# Side-chain swaps in an antibody Fv against a bacterial protein

The target is a gamma-butyrobetaine hydroxylase-like N-terminal domain-containing protein from Pseudomonadota.

Target sequence: MHPPERIENDVAQGRLRLHWADAVVVLDHAALREACRCAECQFKRHHGTPINVPAAVRVTTIAPAGYGVQLVFSDGHARGIYPWAYLAELAATAAAG

Starting Fv, numbered sequentially along each chain: VH: QVQLQESGPGLVKPSETLSLTCTVSGFSGSKFSDHWVRQAPGKGLEWLGVIDKKAITIYNTPFTSRLTISVDTSKNQFSLKLSSVTAADTAVYYCARVEDGGLAHWGQGTLVTVSS VL: EIVLTQSPDFQSVTPKEKVTITCRASQSVGSRLHWYQQKPDQSPKLLIKHATTLESGIPSRFSGSGSGTDFTLTINSLEAEDAATYYCQQSISMPLTFGQGTKLEIK

Predicted complex (target, then binder):
Amino acid sequence: MHPPERIENDVAQGRLRLHWADAVVVLDHAALREACRCAECQFKRHHGTPINVPAAVRVTTIAPAGYGVQLVFSDGHARGIYPWAYLAELAATAAAG
Amino acid sequence: QVQLQESGPGLVKPSETLSLTCTVSGFSGSKFSDHWVRQAPGKGLEWLGVIDKKAITIYNTPFTSRLTISVDTSKNQFSLKLSSVTAADTAVYYCARVEDGGLAHWGQGTLVTVSS
Amino acid sequence: EIVLTQSPDFQSVTPKEKVTITCRASQSVGSRLHWYQQKPDQSPKLLIKHATTLESGIPSRFSGSGSGTDFTLTINSLEAEDAATYYCQQSISMPLTFGQGTKLEIK
Repeated sequence: MHPPERIENDVAQGRLRLHWADAVVVLDHAALREACRCAECQFKRHHGTPINVPAAVRVTTIAPAGYGVQLVFSDGHARGIYPWAYLAELAATAAAG
Repeated sequence: QVQLQESGPGLVKPSETLSLTCTVSGFSGSKFSDHWVRQAPGKGLEWLGVIDKKAITIYNTPFTSRLTISVDTSKNQFSLKLSSVTAADTAVYYCARVEDGGLAHWGQGTLVTVSS
Repeated sequence: EIVLTQSPDFQSVTPKEKVTITCRASQSVGSRLHWYQQKPDQSPKLLIKHATTLESGIPSRFSGSGSGTDFTLTINSLEAEDAATYYCQQSISMPLTFGQGTKLEIK
């Protein structure tokens, strides 16, 4: 999966904009936090334990990871790597209903 | 059954913002996405964008600088704002819902005319 | 983006005849291809989803076939009420795109 041409992080509104050639995908920071696939979050999800996402959570750092990005959140959660393919999958799943 | 209905002004002046709301009634289950599609008079269908219940939003590239789609879950509504309109934006605007791949539910459509 | 090209653009048809409309995609869409009917001054209506699945309430004279890049909508015995414009639409990749439409008229 190719990386987006541009990423804009709107901390004030809590929105991450991903600009691909033919579409722009906008993801809420809270939705990204809920979608984290790190080992801790996957364990909670598998065992039915709620992931408690603060409504005001924000992405504070975006770090390159080659095949995607690491997102660091204002609740202290920093373990999540988001591959470009996963970010595109979130968009495709949302559109498909 | 799910029903969708567009509302908003039918006449908008050039350079101003077109603003529409789609009100959703009925129940679709837990997986759906809500779309805006437009159709210029005598022309085909043009997809503008989509939003889901988690506010994941996708815009078609020609509109990304002017278009905002948003959702108000407390009112079962989603909306469209298109800024800096011209005569080329004159069209029937439809809201529509996907539950299983296809746009299965459509509003009646509302004509928006951009004119001085 | 994926371009969908329909054929023909327009066809004048006699009732009870078989009508075939094609949709060709610029790249594979798998089975993520849907068909709509739009009568004058009405909203589009979903006929066929996932290339071949007839939507509930749609008459059985409508059928869809194809996968990948080449798709066909068939009306096996045309009725007067089938005069409309027909669109294909793909949902495999963003942005979602429609074909340019095929208008059917009754002779």

Every structure and every effect on binding described here is a computational prediction, not a measurement.

## 1. Heavy-chain K54Y

Heavy-chain K54Y is predicted to weaken binding greatly relative to the starting design. The lysine lightly contacts target D28, A31 and E34, whereas the tyrosine design cannot be placed reliably on the target. Removing a positive charge beside two acidic residues may account for the loss.

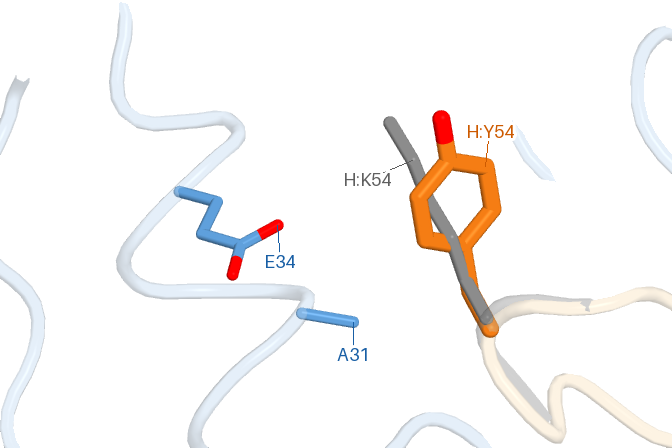
Heavy-chain K54Y overlaid on the earlier pose near target A31 and E34, with the old side chain gray, the new one orange and target residues blue. In every panel, a dashed line is a polar contact in that particular model; the discussion ignores those that don't recur across predictions.

## 2. Heavy-chain S33R

With heavy-chain S33R, predicted binding is sharply reduced. The serine hydrogen-bonds to the backbone of target A94 and A95, at the end of a helix, and rests against A95. The arginine design has no dependable pose, suggesting that a long, charged side chain is hard to accommodate in this background.

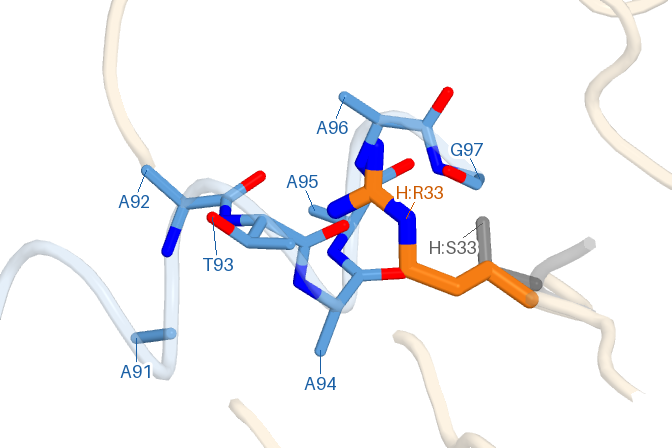
Heavy-chain S33R overlaid on the earlier pose, beside target A91 through G97.

## 3. Heavy-chain F32N/T57S

Heavy-chain F32N/T57S is expected to be a weaker binder. Position 57 keeps its backbone hydrogen bond with target V26. Position 32 still grazes target G97 but no longer A94, and neighboring heavy-chain S33 loses its hydrogen bond to that alanine. This may loosen the hold on the helix, although neither swap can be blamed alone.

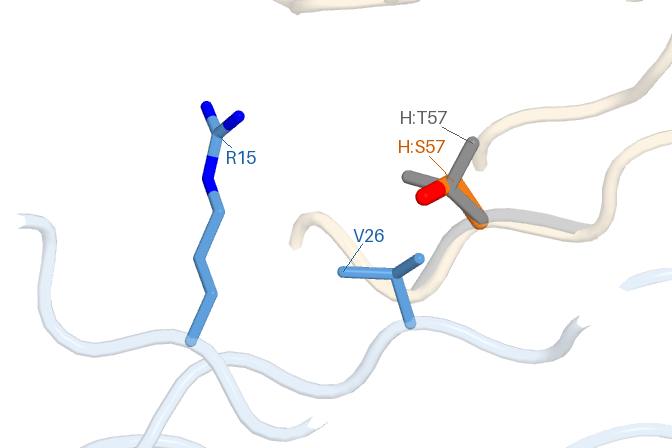
Heavy-chain T57S with target R15 and V26.

## 4. Heavy-chain T57I

Heavy-chain T57I is predicted to strengthen binding greatly, and this design becomes the running best. Both residues make the same backbone hydrogen bond with V26, on a target strand. Elsewhere, heavy-chain H35 now lies against target A95 and hydrogen-bonds to its backbone. Isoleucine keeps threonine's strand-friendly branching while adding hydrophobic surface, which may help seat the antibody, but the local contacts do not explain so large a gain.

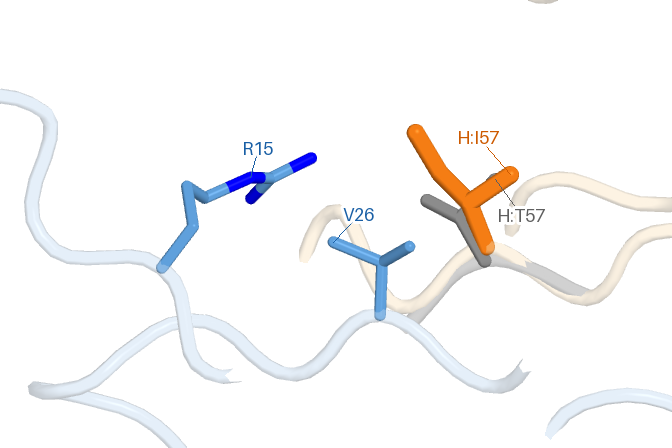
Heavy-chain T57I with target R15 and V26.

## 5. Heavy-chain S33K

Added to the running best, heavy-chain S33K is expected to give a much weaker binder. Serine's hydrogen bonds to the backbone of target A94 and A95 may be costly to disturb, but the lysine design's placement is too uncertain to show what replaces them.

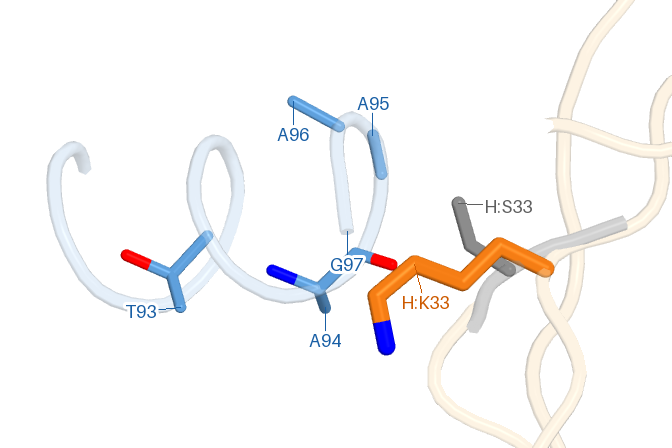
Heavy-chain S33K beside target T93 through G97.

## 6. Heavy-chain A55L

Predicted binding is improved by heavy-chain A55L, which joins T57I in the running best. Alanine brushes target R15 and V26, while leucine brushes V26 and D28. The larger nonpolar side chain may cover the strand's surface better, though such light contacts make this a tentative explanation.

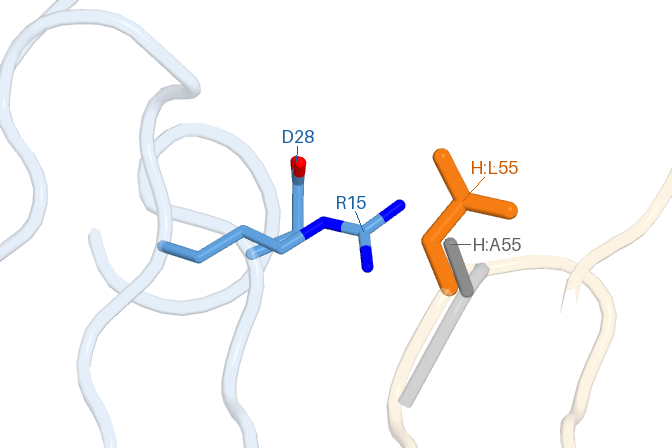
Heavy-chain A55L with target R15 and D28.

## 7. Heavy-chain S33K with L55 present

Heavy-chain S33K is predicted to weaken binding relative to the updated running best. Here the lysine can be placed: it lies along target A94, A95 and A96 without serine's hydrogen bonds. Heavy-chain G101 also loses a backbone hydrogen bond with target A96, and heavy-chain T61 loses its packing against target A21. The extra surface contact apparently fails to compensate.

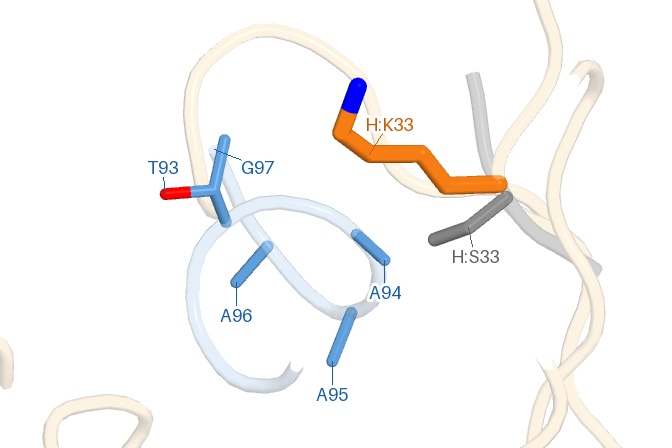
Heavy-chain S33K with target T93, A94, A95, A96 and G97.

## 8. Heavy-chain S33T

Heavy-chain S33T reduces predicted binding. Threonine sits against target A95 and G97 but lacks serine's hydrogen bonds to A94 and A95, and heavy-chain D52 loses its packing against target A94. The added methyl group may misalign the hydroxyl: keeping a functional group does not guarantee keeping its interactions.

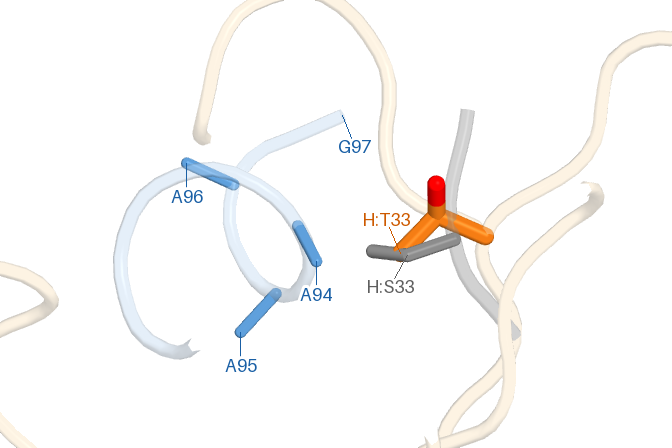
Heavy-chain S33T beside target A94 through G97.

## 9. Heavy-chain F32H/G101L

Heavy-chain F32H/G101L is expected to be a far weaker binder. In the running best, F32 skims target G97 and G101 shares a backbone hydrogen bond with target A96. After the swaps, no trustworthy arrangement emerges. Glycine may allow a loop shape that leucine disfavors, but the two effects cannot be separated.

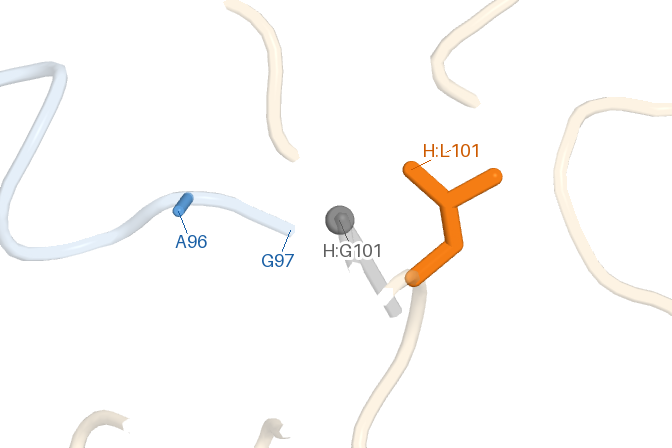
Heavy-chain G101L with target A96 and G97.

## 10. Heavy-chain L55G

Predicted binding is reduced with heavy-chain L55G. Glycine retains faint contact with target V26 and D28 and adds L27, so the contacts offer little explanation. Since leucine outperforms both alanine and glycine, side-chain bulk plausibly helps here, and glycine may also make the loop more flexible.

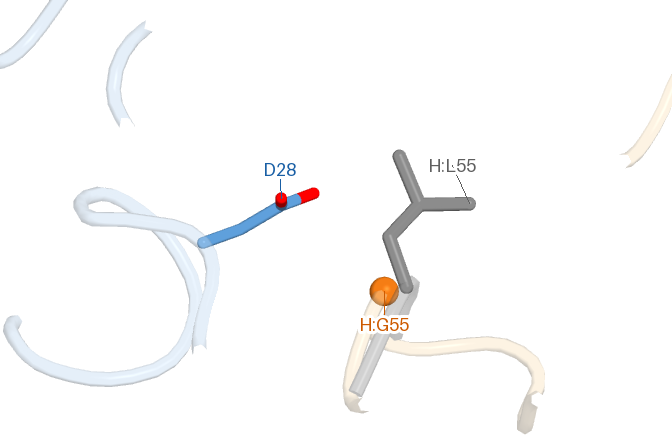
Heavy-chain L55G beside target D28.

## 11. Heavy-chain K54N/light-chain I92L

Together, heavy-chain K54N/light-chain I92L are predicted to weaken binding substantially. Light-chain position 92 grazes target A92 either way. Heavy-chain N54 stays near target D28 and A31 but loses lysine's reach to E34. As in design 1, the missing positive charge is a reasonable suspect, although the light-chain swap could contribute.

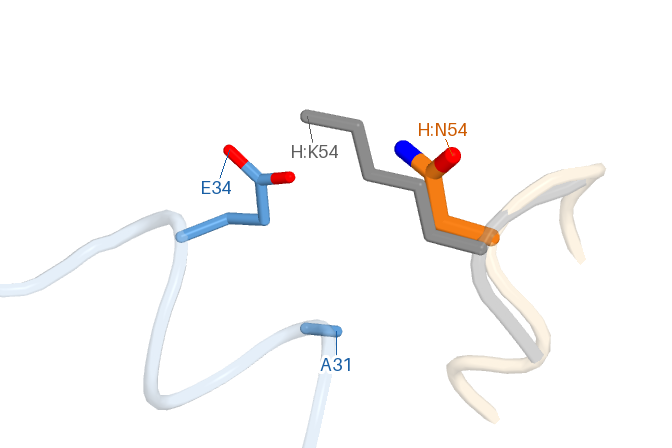
Heavy-chain K54N with target A31 and E34.

## 12. Heavy-chain F32Q/L55Y

Heavy-chain F32Q/L55Y is expected to be a weaker binder. Glutamine gives up phenylalanine's marginal contact with target G97, while tyrosine skims target V26 and D28 much as leucine does. These small differences do not reveal which swap is responsible.

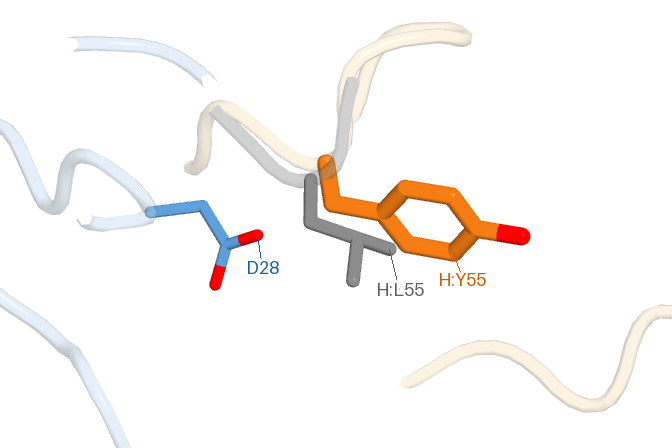
Heavy-chain L55Y beside target D28.

## 13. Heavy-chain S33K/K53H

Heavy-chain S33K/K53H is predicted to strengthen binding, and both swaps enter the running best. In place of serine's bonds to target A94 and A95, K33 hydrogen-bonds to the backbone of target T93 and lies along A94, A95 and A96. Heavy-chain I56 gains contact with target A31, while heavy-chain G101 loses its bond to target A96.

Heavy-chain position 53 has no persistent target contact before or after, yet K53H is the only difference from design 7. It therefore helps when K33 is present, perhaps by easing repulsion between the lysines. Its effect alone is untested.

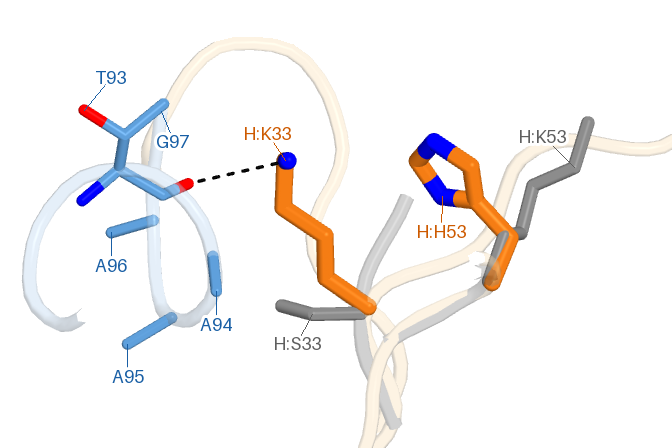
Heavy-chain S33K/K53H with target T93 through G97.

## 14. Heavy-chain I58E

Predicted binding is greatly reduced by heavy-chain I58E. Isoleucine bridges V25 on the target's strand and A91 on its helix, whereas the glutamate design has no reliable binding mode. Burying a charge between these nonpolar residues is probably costly.

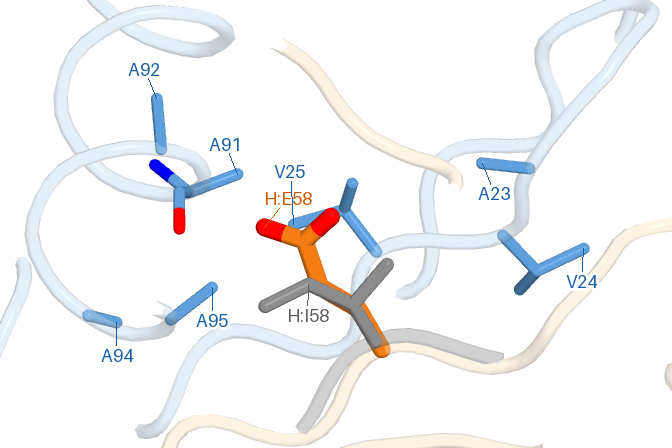
Heavy-chain I58E overlaid on the earlier pose, among target residues including V25, A91 and A94.

## 15. Light-chain S31N

Light-chain S31N leaves predicted binding essentially unchanged, and the swap is not carried forward. Neither residue contacts the target consistently. Heavy-chain I56 loses its packing against target A31, apparently at little cost.

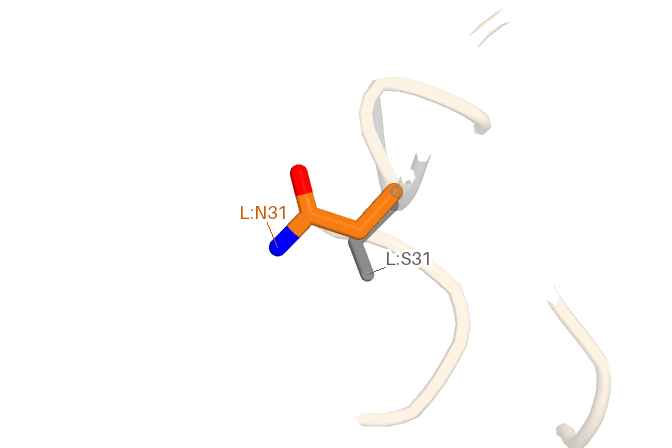
Light-chain S31N, with no target residue near enough to draw.

## 16. Heavy-chain I56F/light-chain S91F

Heavy-chain I56F/light-chain S91F is expected to be a much weaker binder. Heavy-chain F56 keeps isoleucine's contacts with target L27, A31 and A94 and adds L90, while light-chain position 91 still only brushes target A96. Heavy-chain T64 gains a hydrogen bond from its backbone to target R17.

However, heavy-chain K33 loses its bond to target T93 and its packing against A95, and heavy-chain V98 no longer rests on target A96. One or both rings may displace the helix end, so local gains need not improve the whole interface.

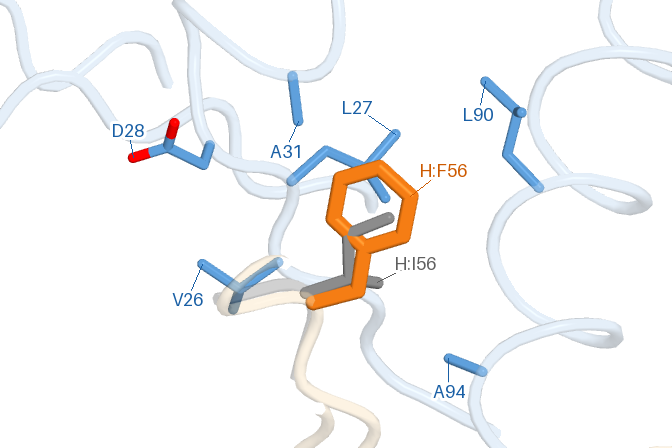
Heavy-chain I56F among target residues including L27, A31, L90 and A94.

## The resulting antibody

Design 13 is the overall best. It carries heavy-chain S33K/K53H/A55L/T57I and is expected to be a much stronger binder than the start, with a confidently predicted interface.

Final sequence: VH: QVQLQESGPGLVKPSETLSLTCTVSGFSGSKFKDHWVRQAPGKGLEWLGVIDHKLIIIYNTPFTSRLTISVDTSKNQFSLKLSSVTAADTAVYYCARVEDGGLAHWGQGTLVTVSS VL: EIVLTQSPDFQSVTPKEKVTITCRASQSVGSRLHWYQQKPDQSPKLLIKHATTLESGIPSRFSGSGSGTDFTLTINSLEAEDAATYYCQQSISMPLTFGQGTKLEIK

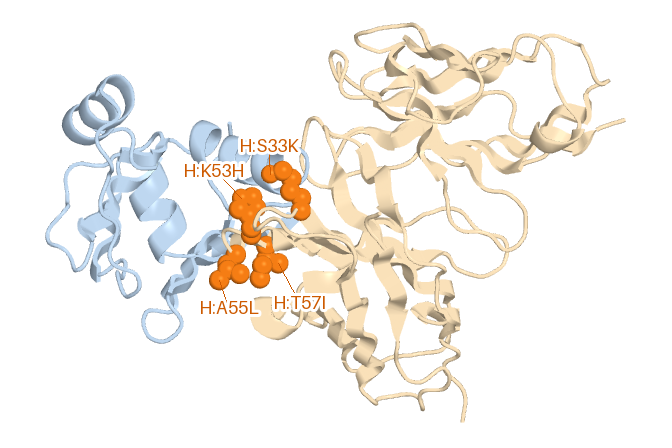
The final complex, with the target pale blue, the antibody pale orange and side chains that differ from the start as orange spheres.

## What this target wants from a binder

The predictions favor a heavy chain that pairs with the target's strand and holds the nearby helix end. Along the strand, heavy-chain I57 and Y59 make backbone hydrogen bonds with target V26 and V24, with isoleucine preferred over threonine at 57. Heavy-chain T61 bonds to the backbone of target A21 through A23. Aliphatic heavy-chain I56 and I58 span strand and helix, while leucine is favored at 55 and lysine at 54, near target D28 and E34.

At the helix end, the favored designs offer hydrogen bonds to the target backbone from heavy-chain H35 and position 33, either serine or, better, lysine accompanied by H53. Heavy-chain V50 and V98 and light-chain M94 supply nonpolar surfaces for the target's alanines.

The predictions argue against a negative charge at heavy-chain 58, loss of the lysine at 54, glycine at 55, and arginine, threonine or lysine at 33 as a lone swap. Replacing heavy-chain F32 or G101, or placing phenylalanine at heavy-chain 56 or light-chain 91, also looks risky, although that evidence comes only from paired swaps.